# Reading a Helical Minibinder Against a Geminicoccus Response Regulator

The target is a response regulator from Geminicoccus, possibly one domain of it, and the binder is a 90-residue minibinder.

Target sequence: MVILVAEDDGLTALAIEMALRTDGHEVLGPTGLVEEALQLAQSRTPDLALVDLELADGGDGIQIARQLHRRYEIPLLFTSASAERARAHVDVAIGLLRKPYDPQLVPRVIAFLSRLAHGELVAAVPRPLELFDPPRGVAALA

Starting binder sequence: MNYDFTPEQIAEVEEILRRNREEFGRRLGRREARERAREIIALLRRMINFLESKAGASQRVLSLFREQREYYEEILAELDDDDDDDRRRR

Predicted structure:
């Protein structure tokens, strides 16, 4: 998959990128800037966006998420320290990875979402994932 | 199986690690600094273990991650030693 990573902590973003590339994914970004995220998505439409809701300096993670959803209909997965903040926006996302989480588990989450999108029954939701009901946009991963 | 870094990617890793050190401890109390250092050390250990499992992994990047981990291990040890010094008077 082609995966956009909107994350402004450089070390966390590097760990996510290493994990995704090992599993054969292509990474756009990482970036913490709204305009850069939108430009990356315009240049090459991602299959999924992983969006940190707590970007620095009053960050615009919500704005990134809503513009990606609205303009490109990109499936979204949030990362957040606040489940309450993420659940306020279930209308645009598949689910949430609550911080702190192990970035090496992200490829497992993506594999689970791909199986879900293909109509497989959910046997167990993998540990860092909180799946929204409905998991908005998951069908686009099929 | 090779996991390789270009010279440009290595320079990017160096910049990421530098900013990580510069931003550490800003507006953190002693307890929060200890917890943050533990989190960073744990993340670096996972990244090191990953690269060590790959043939042809960049030795420069491994060296950078190990140096960063050691930097935080020394910080954590100093925070713990200050607590032990307070107790040695008993």
């Amino acid at each position: 998959m082609v995966i956009l990573v909107a994350e402004d902590d450089g070390l966390t973003a590097l760990a996510i990128e290493m994990a995704l590339r090992t599993d054969g994914h292509e990474v756009l970004g990482p970036t913490g800037l709204v305009e850069e995220a939108l430009q990356l998505a315009q240049s090459r439409t991602p299959d999924l966006a992983l969006v940190d809701l707590e970007l620095a300096d009053g960050g615009d993670g919500i704005q990134i998420a809503r513009q990606l959803h609205r303009r490109y209909e990109i499936p979204l997965l949030f990362t957040s320290a606040s489940a309450e903040r993420a659940r306020a926006h279930v209308d645009v996302a598949i689910g949430l990875l609550r911080k702190p989480y192990d970035p090496q588990l992200v490829p497992r989450v993506i594999a689970f979402l791909s199986r879900l999108a293909h109509g497989e029954l959910v046997a167990a939701v993998p540990r860092p994932l909180e799946l929204f009901d409905p998991p908005r946009g998951v069908a686009a991963l099929a | 199986m090779n996991y390789d870094f270009t010279p440009e990617q290595i320079a990017e890793v160096e910049e990421i690690l530098r900013r990580n050190r510069e931003e550490f401890g800003r507006r953190l109390g002693r307890r929060e600094a200890r917890e943050r250092a533990r989190e960073i050390i744990a993340l670096l250990r996972r990244m090191i273990n990953f690269l060590e499992s790959k043939a042809g992994a960049s030795q420069r990047v491994l060296s950078l991650f190990r140096e960063q981990r050691e930097y935080y291990e020394e910080i954590l040890a100093e925070l713990d030693d200050d607590d032990d010094d307070d107790r040695r008077r008993r």

Every structure and every effect on binding described here was computed by a structure prediction model scoring the interface; nothing was measured.

## Along helix 2

The starting design is the first current lead. What happens when two charged residues on binder helix 2 change together, p.Glu35Leu plus p.Arg38Gln?

Result: The pair is level with the current lead by the score, so the lead stays. Neither Glu35 nor Arg38 holds a steady contact with the target, and neither do Leu35 and Gln38. The likely reason is simple: side chains that don't reach the target have little to gain or lose there.

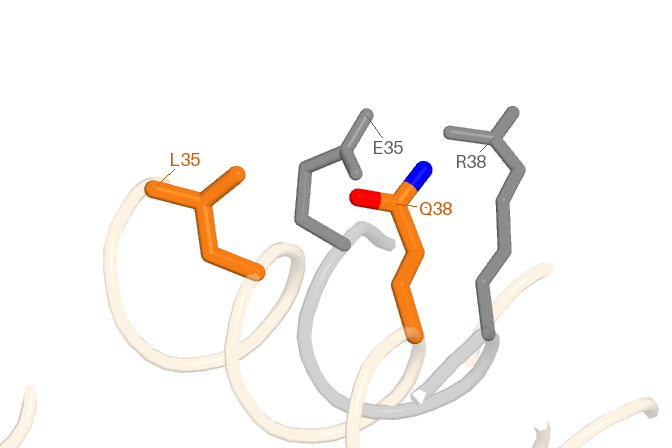
Close-up of p.Glu35Leu plus p.Arg38Gln, old side chains gray and new ones orange, with no target residue (blue elsewhere) near enough to be drawn. Only one of the repeated predictions is pictured each time, with dashes for its possible hydrogen bonds; the text follows the consensus of the predictions, so the two can differ.

Further along the same helix, Phe50 and Leu51 are neighbors. What if they trade identities, p.Phe50Leu plus p.Leu51Phe?

Result: The double swap is inferior by the score, and the current lead is kept. In the lead, Phe50 packs against target Met18 and Thr22, while Leu51 packs against Met18. The model can't place the variant reliably, so its new contacts can't be read. One inference is that the two positions have different room for an aromatic ring, but the trial doesn't separate them.

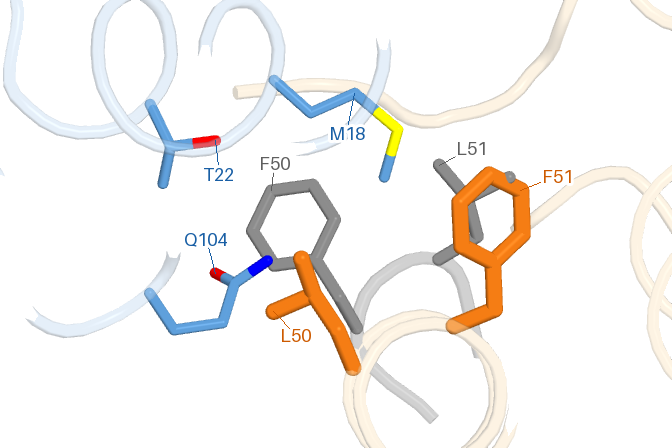
Close-up of p.Phe50Leu plus p.Leu51Phe, with target Met18, Thr22 and Gln104.

Leu43 sits nearer the middle of helix 2. Can a polar side chain of similar size replace it, as in p.Leu43Asn?

Result: This swap is predicted to impair binding by a large margin, and the lead is unchanged. Leu43 packs on target Leu11 and Pro103, both apolar. Asparagine probably suits such neighbors poorly because its amide prefers water or a hydrogen-bonding partner. The variant has no dependable predicted placement, so this remains an inference.

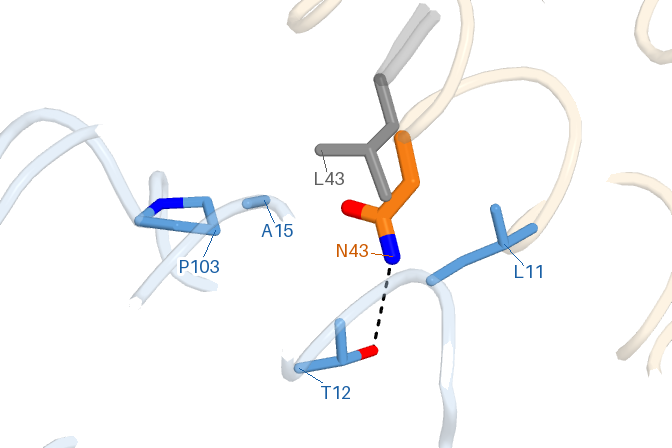
Close-up of p.Leu43Asn, with target Leu11, Thr12, Ala15 and Pro103.

## The N-terminal loop and the Asp102 corner

Tyr3 lies in the loop before binder helix 1. Does the design need its aromatic ring, or will p.Tyr3Gln do?

Result: By the score, there is no real difference, and the current lead remains. Tyr3 packs on target Met18; Gln3 packs on Thr22 instead. Meanwhile binder Phe5 moves into contact with Met18. That new apolar contact may make up for the lost ring.

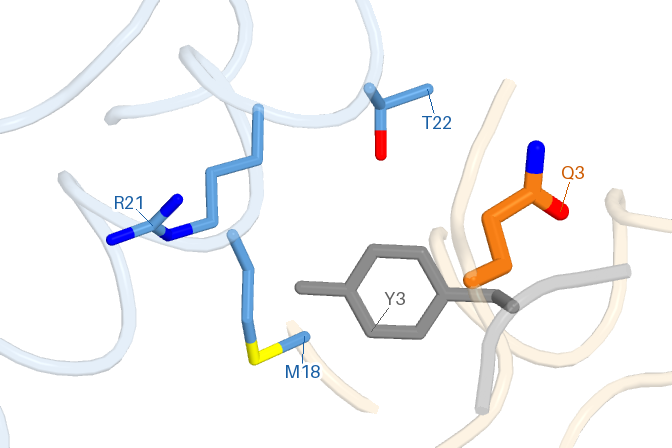
Close-up of p.Tyr3Gln, with target Met18, Arg21 and Thr22.

Next come a charged residue on helix 2 and an aromatic one on helix 3. What if both are cut down, p.Arg46Gly plus p.Phe65Val?

Result: The score is about even, so neither swap is carried forward. Arg46 makes a salt bridge with target Asp102, and its backbone hydrogen-bonds to Gln104; Gly46 has only a slight contact with Gln104. Phe65 packs on Leu14 and Met18, whereas Val65 has no steady target contact. New packing by Phe5 on Met18 and by Ile40 on Leu11 may offset these losses.

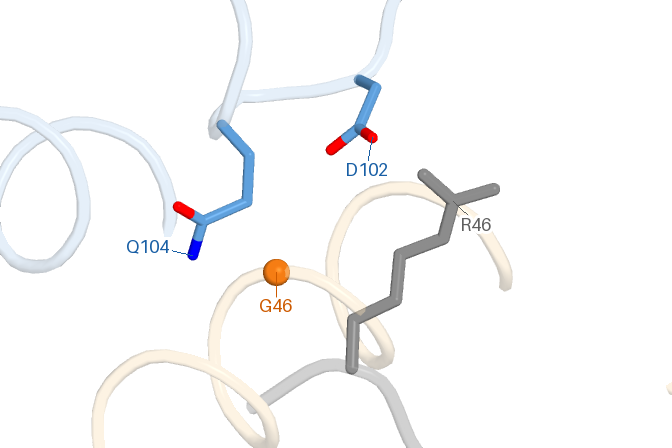
Close-up of p.Arg46Gly from the paired trial, with target Asp102 and Gln104.

## Across helices 1 and 2

Asn20 on helix 1 and Met47 on helix 2 both face the target. What does it do to enlarge one and shrink the other, p.Asn20Phe plus p.Met47Ala?

Result: The pair is far inferior by the score, and the lead holds. Met47 packs on four target residues, Leu11, Leu14, Ala15 and Met18, while Asn20 only grazes Leu11. Alanine is too short to fill methionine's space, which may be much of the problem. Still, the variant's pose is unreliable, and the part played by Phe20 is unknown.

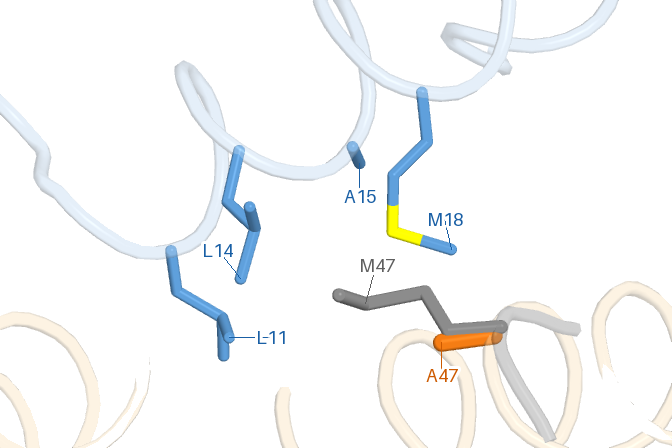
Close-up of p.Met47Ala laid onto the earlier design's pose, with target Leu11, Leu14, Ala15 and Met18.

Back at position 46, would alanine serve where arginine stands? This trial pairs p.Arg38Gln with p.Arg46Ala.

Result: The combination is predicted to improve binding, and both swaps enter the new current lead. Arg46 gives up its salt bridge with target Asp102 and its backbone hydrogen bond to Gln104, and Ala46 touches those residues only lightly. In return, binder Asn20 and Ile40 pack on Leu11, and Leu43 packs on Thr12. A small side chain at 46 may let its neighbors settle closer. Gln38 still has no steady target contact, but the trial doesn't isolate either swap.

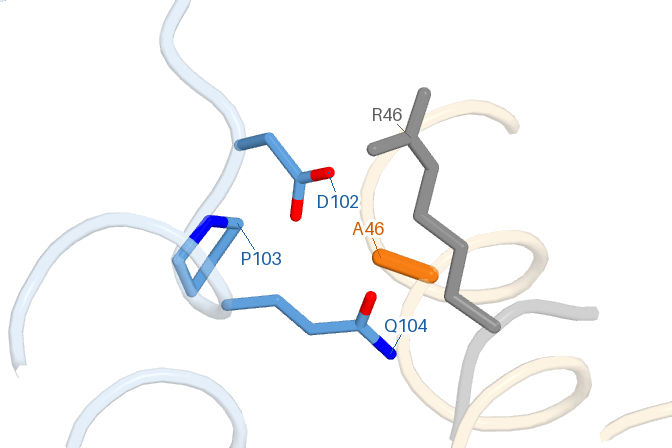
Close-up of p.Arg46Ala, with target Asp102, Pro103 and Gln104.

If alanine is small, what would a large aromatic do in its place? The next trial is p.Ala46Phe plus p.Phe65Tyr.

Result: Binding is predicted to be much weaker, and the lead stays put. Phe46 does gain packing on target Ala15, Pro103 and Gln104. However, the binder shifts, Asn20 loses Leu11, and Tyr65 only lightly touches Leu14 and Met18, where Phe65 packed firmly. The bulk of Phe46 may force that shift, though Tyr65 could share the blame.

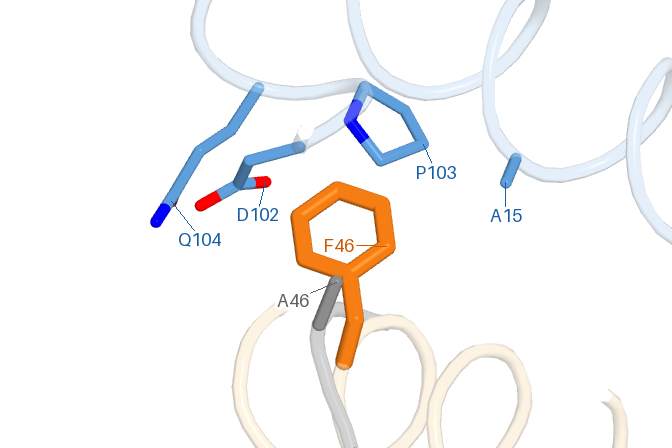
Close-up of p.Ala46Phe, with target Ala15, Asp102, Pro103 and Gln104.

## The N-terminal loop, helix 1 and the Met47 site

Phe5 is in the N-terminal loop and Val13 is on helix 1. Would leucine work at both, p.Phe5Leu plus p.Val13Leu?

Result: Leucine at both positions is far inferior by the score; the current lead survives. Phe5 has no steady target contact in this lead, and Val13 only brushes target Leu14. With no trustworthy placement for the variant, the contacts don't explain so large a drop or say which swap causes it.

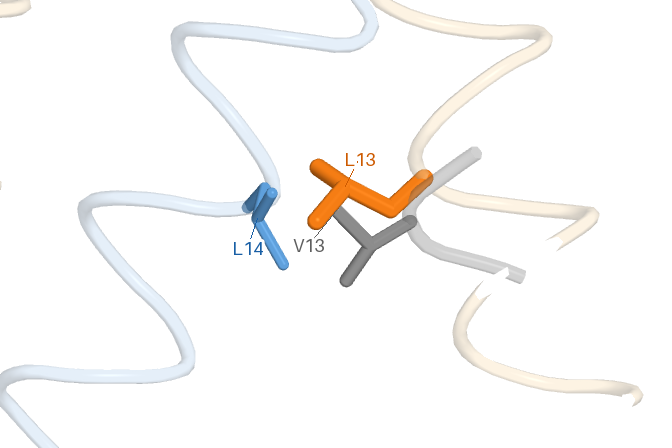
Close-up of p.Val13Leu, with target Leu14.

Position 5 can also be tried alone. What does one added hydroxyl do in p.Phe5Tyr?

Result: Even this small change is predicted to impair binding greatly, so Phe5 is retained. Tyr5 touches target Met18 lightly, and binder Met1 gains packing on Arg21, but Asn20 loses Leu11. These modest changes don't account for the size of the fall. Because this swap is alone, the loss does belong to position 5.

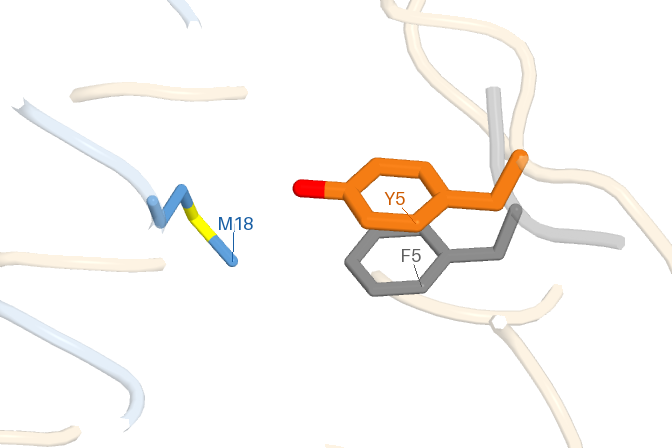
Close-up of p.Phe5Tyr, with target Met18.

Can branched apolar side chains do better at both 5 and 46, with p.Phe5Ile plus p.Ala46Val?

Result: No; the pair is inferior by a wide margin, and the lead is not replaced. Val46 packs on target Gln104, more than Ala46 manages, while Ile5, like Phe5, lacks a steady target contact. The contacts give no clear cause. Losing the aromatic ring at position 5 is a possible one, but Val46 can't be cleared.

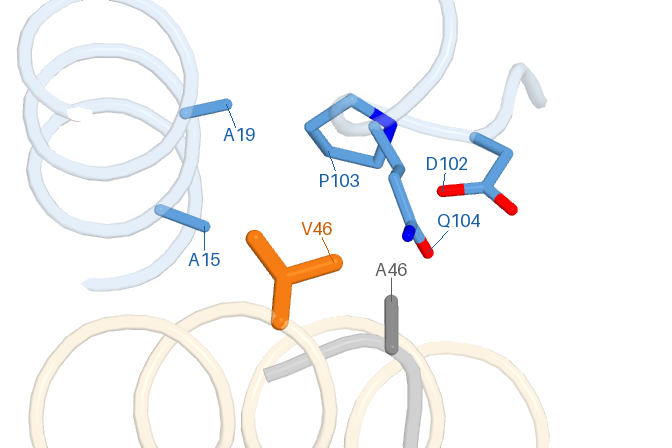
Close-up of p.Ala46Val, with target Ala15, Ala19, Asp102, Pro103 and Gln104.

Met47 has been tried smaller; what about larger? Here p.Met47Trp comes with p.Lys54Gln, in the loop after helix 2.

Result: The score falls heavily, leaving the current lead in place. Met47 again packs on target Leu11, Leu14, Ala15 and Met18, and Lys54 barely reaches Thr22. Tryptophan is bulky and rigid, so it may not fit where flexible methionine does. The model offers no reliable pose to confirm this, and the swaps aren't separated.

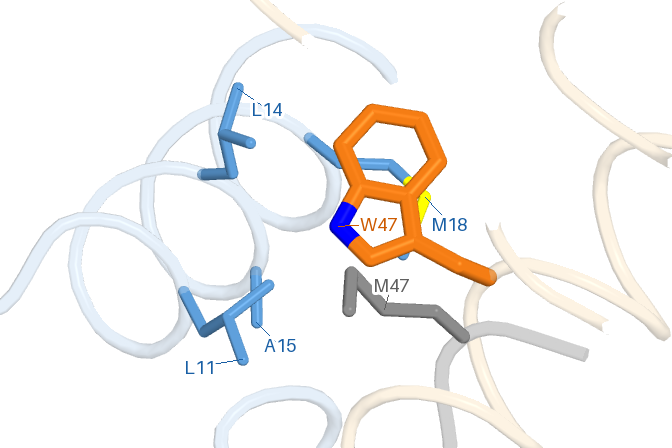
Close-up of p.Met47Trp, with target Leu11, Leu14, Ala15 and Met18.

## Position 50 and the Met18 patch

Two helix 2 positions change next. Does the design gain or lose from p.Glu39Gln plus p.Phe50Ile?

Result: The pair is superior by the score and becomes the new current lead. Phe50 packs on target Met18 and Thr22; Ile50 packs on both and adds Ala19 and Gln104. Gln39 keeps Glu39's light touch on Thr12 and adds one on Lys99. Elsewhere, Leu43 gains Ala15 and Ala46 gains Pro103, though Asn20 loses Leu11. The compact, apolar Ile50 may favor this broader packing, but credit stays with the pair.

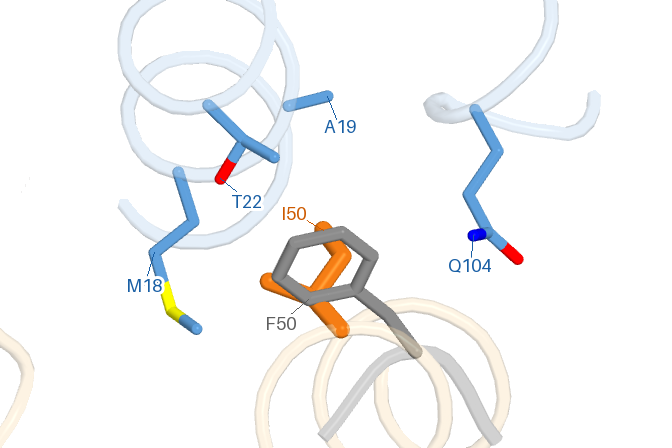
Close-up of p.Phe50Ile, with target Met18, Ala19, Thr22 and Gln104.

What if the ring returns to 50 while helix 3 takes on a charge, p.Ile50Phe plus p.Phe65Arg?

Result: Binding is predicted to suffer badly, and the current lead keeps both Ile50 and Phe65. Phe65 packs on target Leu14 and Met18, an apolar setting where a charged arginine is likely to be costly. Ile50's contacts with Met18, Ala19, Thr22 and Gln104 are also at stake. No reliable pose is available, so the two effects can't be divided.

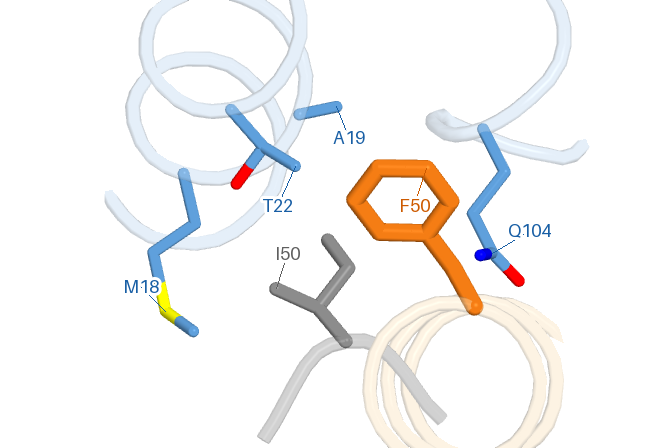
Close-up of p.Ile50Phe laid onto the earlier design's pose, with target Met18, Ala19, Thr22 and Gln104.

## Helix 2 beside the Pro100 loop

Ala42 lies on helix 2 near the target's loop from Lys99 to Asp102. What does a longer apolar side chain do here, in p.Ala42Leu?

Result: This single swap is predicted to improve binding, and it is carried forward. Ala42 has no steady target contact, whereas Leu42 packs on target Pro100, Tyr101 and Asp102. Binder Gln38 and Gln39 also pack on Pro100, and Asn20 regains Leu11. Leucine's extra apolar surface probably makes use of space that alanine leaves empty.

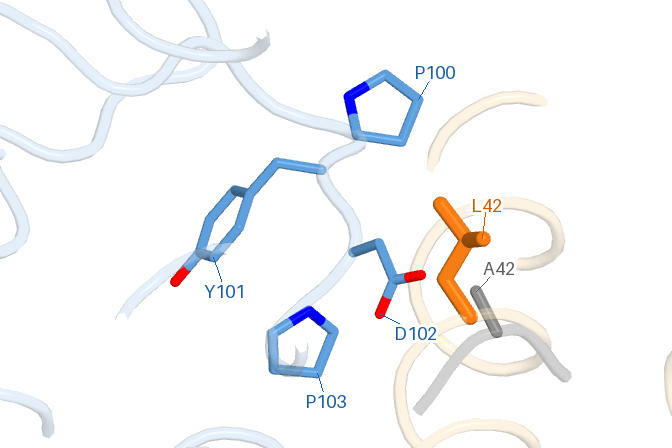
Close-up of p.Ala42Leu, with target Pro100, Tyr101, Asp102 and Pro103.

Finally, two familiar swaps meet in a changed setting: how do p.Glu35Leu plus p.Leu43Asn fare now?

Result: The score barely distinguishes this pair from the current lead, which is kept. Leu35 packs on target Lys99 and Pro100, where Glu35 only grazes Pro100. Asn43 keeps Leu11, Thr12 and Ala15, loses Pro103 and gains a hydrogen bond to Thr12. That bond may help offset the cost of a polar side chain, as may Leu35's packing. Asn43 alone did far worse in the starting design, so the setting seems to matter.

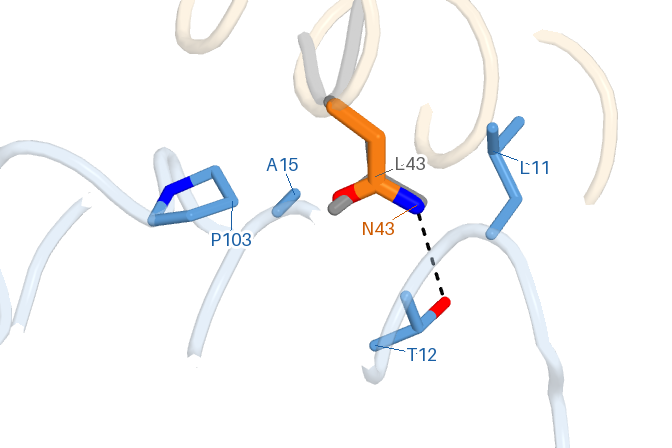
Close-up of p.Leu43Asn, with target Leu11, Thr12, Ala15 and Pro103.

## The finished interface

The best design overall is the lead reached with p.Ala42Leu. It also carries p.Arg38Gln, p.Glu39Gln, p.Arg46Ala and p.Phe50Ile, and is far superior to the starting design by the score.

Final binder sequence: MNYDFTPEQIAEVEEILRRNREEFGRRLGRREARERAQQIILLLRAMINILESKAGASQRVLSLFREQREYYEEILAELDDDDDDDRRRR

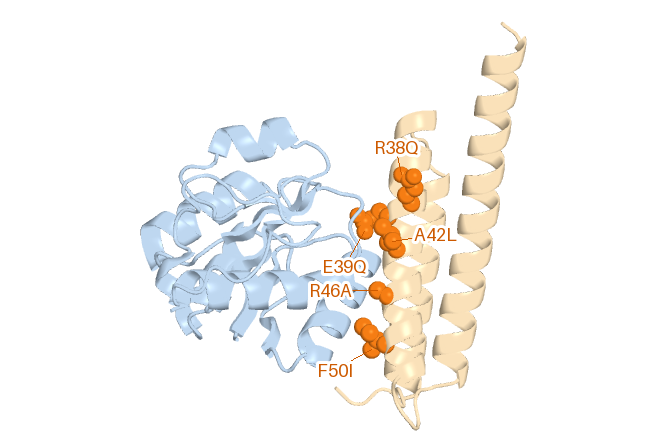
The whole final complex, target pale blue and binder pale orange, with side chains that differ from the start shown as orange spheres.

## What this target wants from a binder

The predictions favor an apolar helix 2 laid against target Leu11, Leu14, Ala15 and Met18. Met47 is at its center, and the alanine and tryptophan trials both favor keeping a long, flexible side chain there, though each included a second swap. Leu43 is the safer choice beside it; asparagine is tolerated only in the later setting, together with Leu35. At 50, isoleucine is favored, with the caveat that it arrived with Gln39.

Near Pro100 and Tyr101, leucine at 42 has the clearest support, since it was tested alone. Position 46 seems to favor alanine: phenylalanine and valine did far worse, but always with a partner swap. On helix 3, Phe65 looks preferable to tyrosine or arginine, again from paired trials, while valine with Gly46 made no difference.

Polar contacts have their place at the rim. In the final model, Arg36 forms a salt bridge with target Asp9, Asn49 hydrogen-bonds to Gln104, and the side chain of Gln39 hydrogen-bonds to the backbone of Tyr101. Binder Glu23, close to Asp9 with the same charge, is an untested spot worth examining.

The predictions advise against altering Phe5, even though it makes no steady target contact: tyrosine alone was costly, and leucine and isoleucine did badly in pairs. They also advise against judging a swap by its contacts alone, since Phe46 gained several and still scored far lower.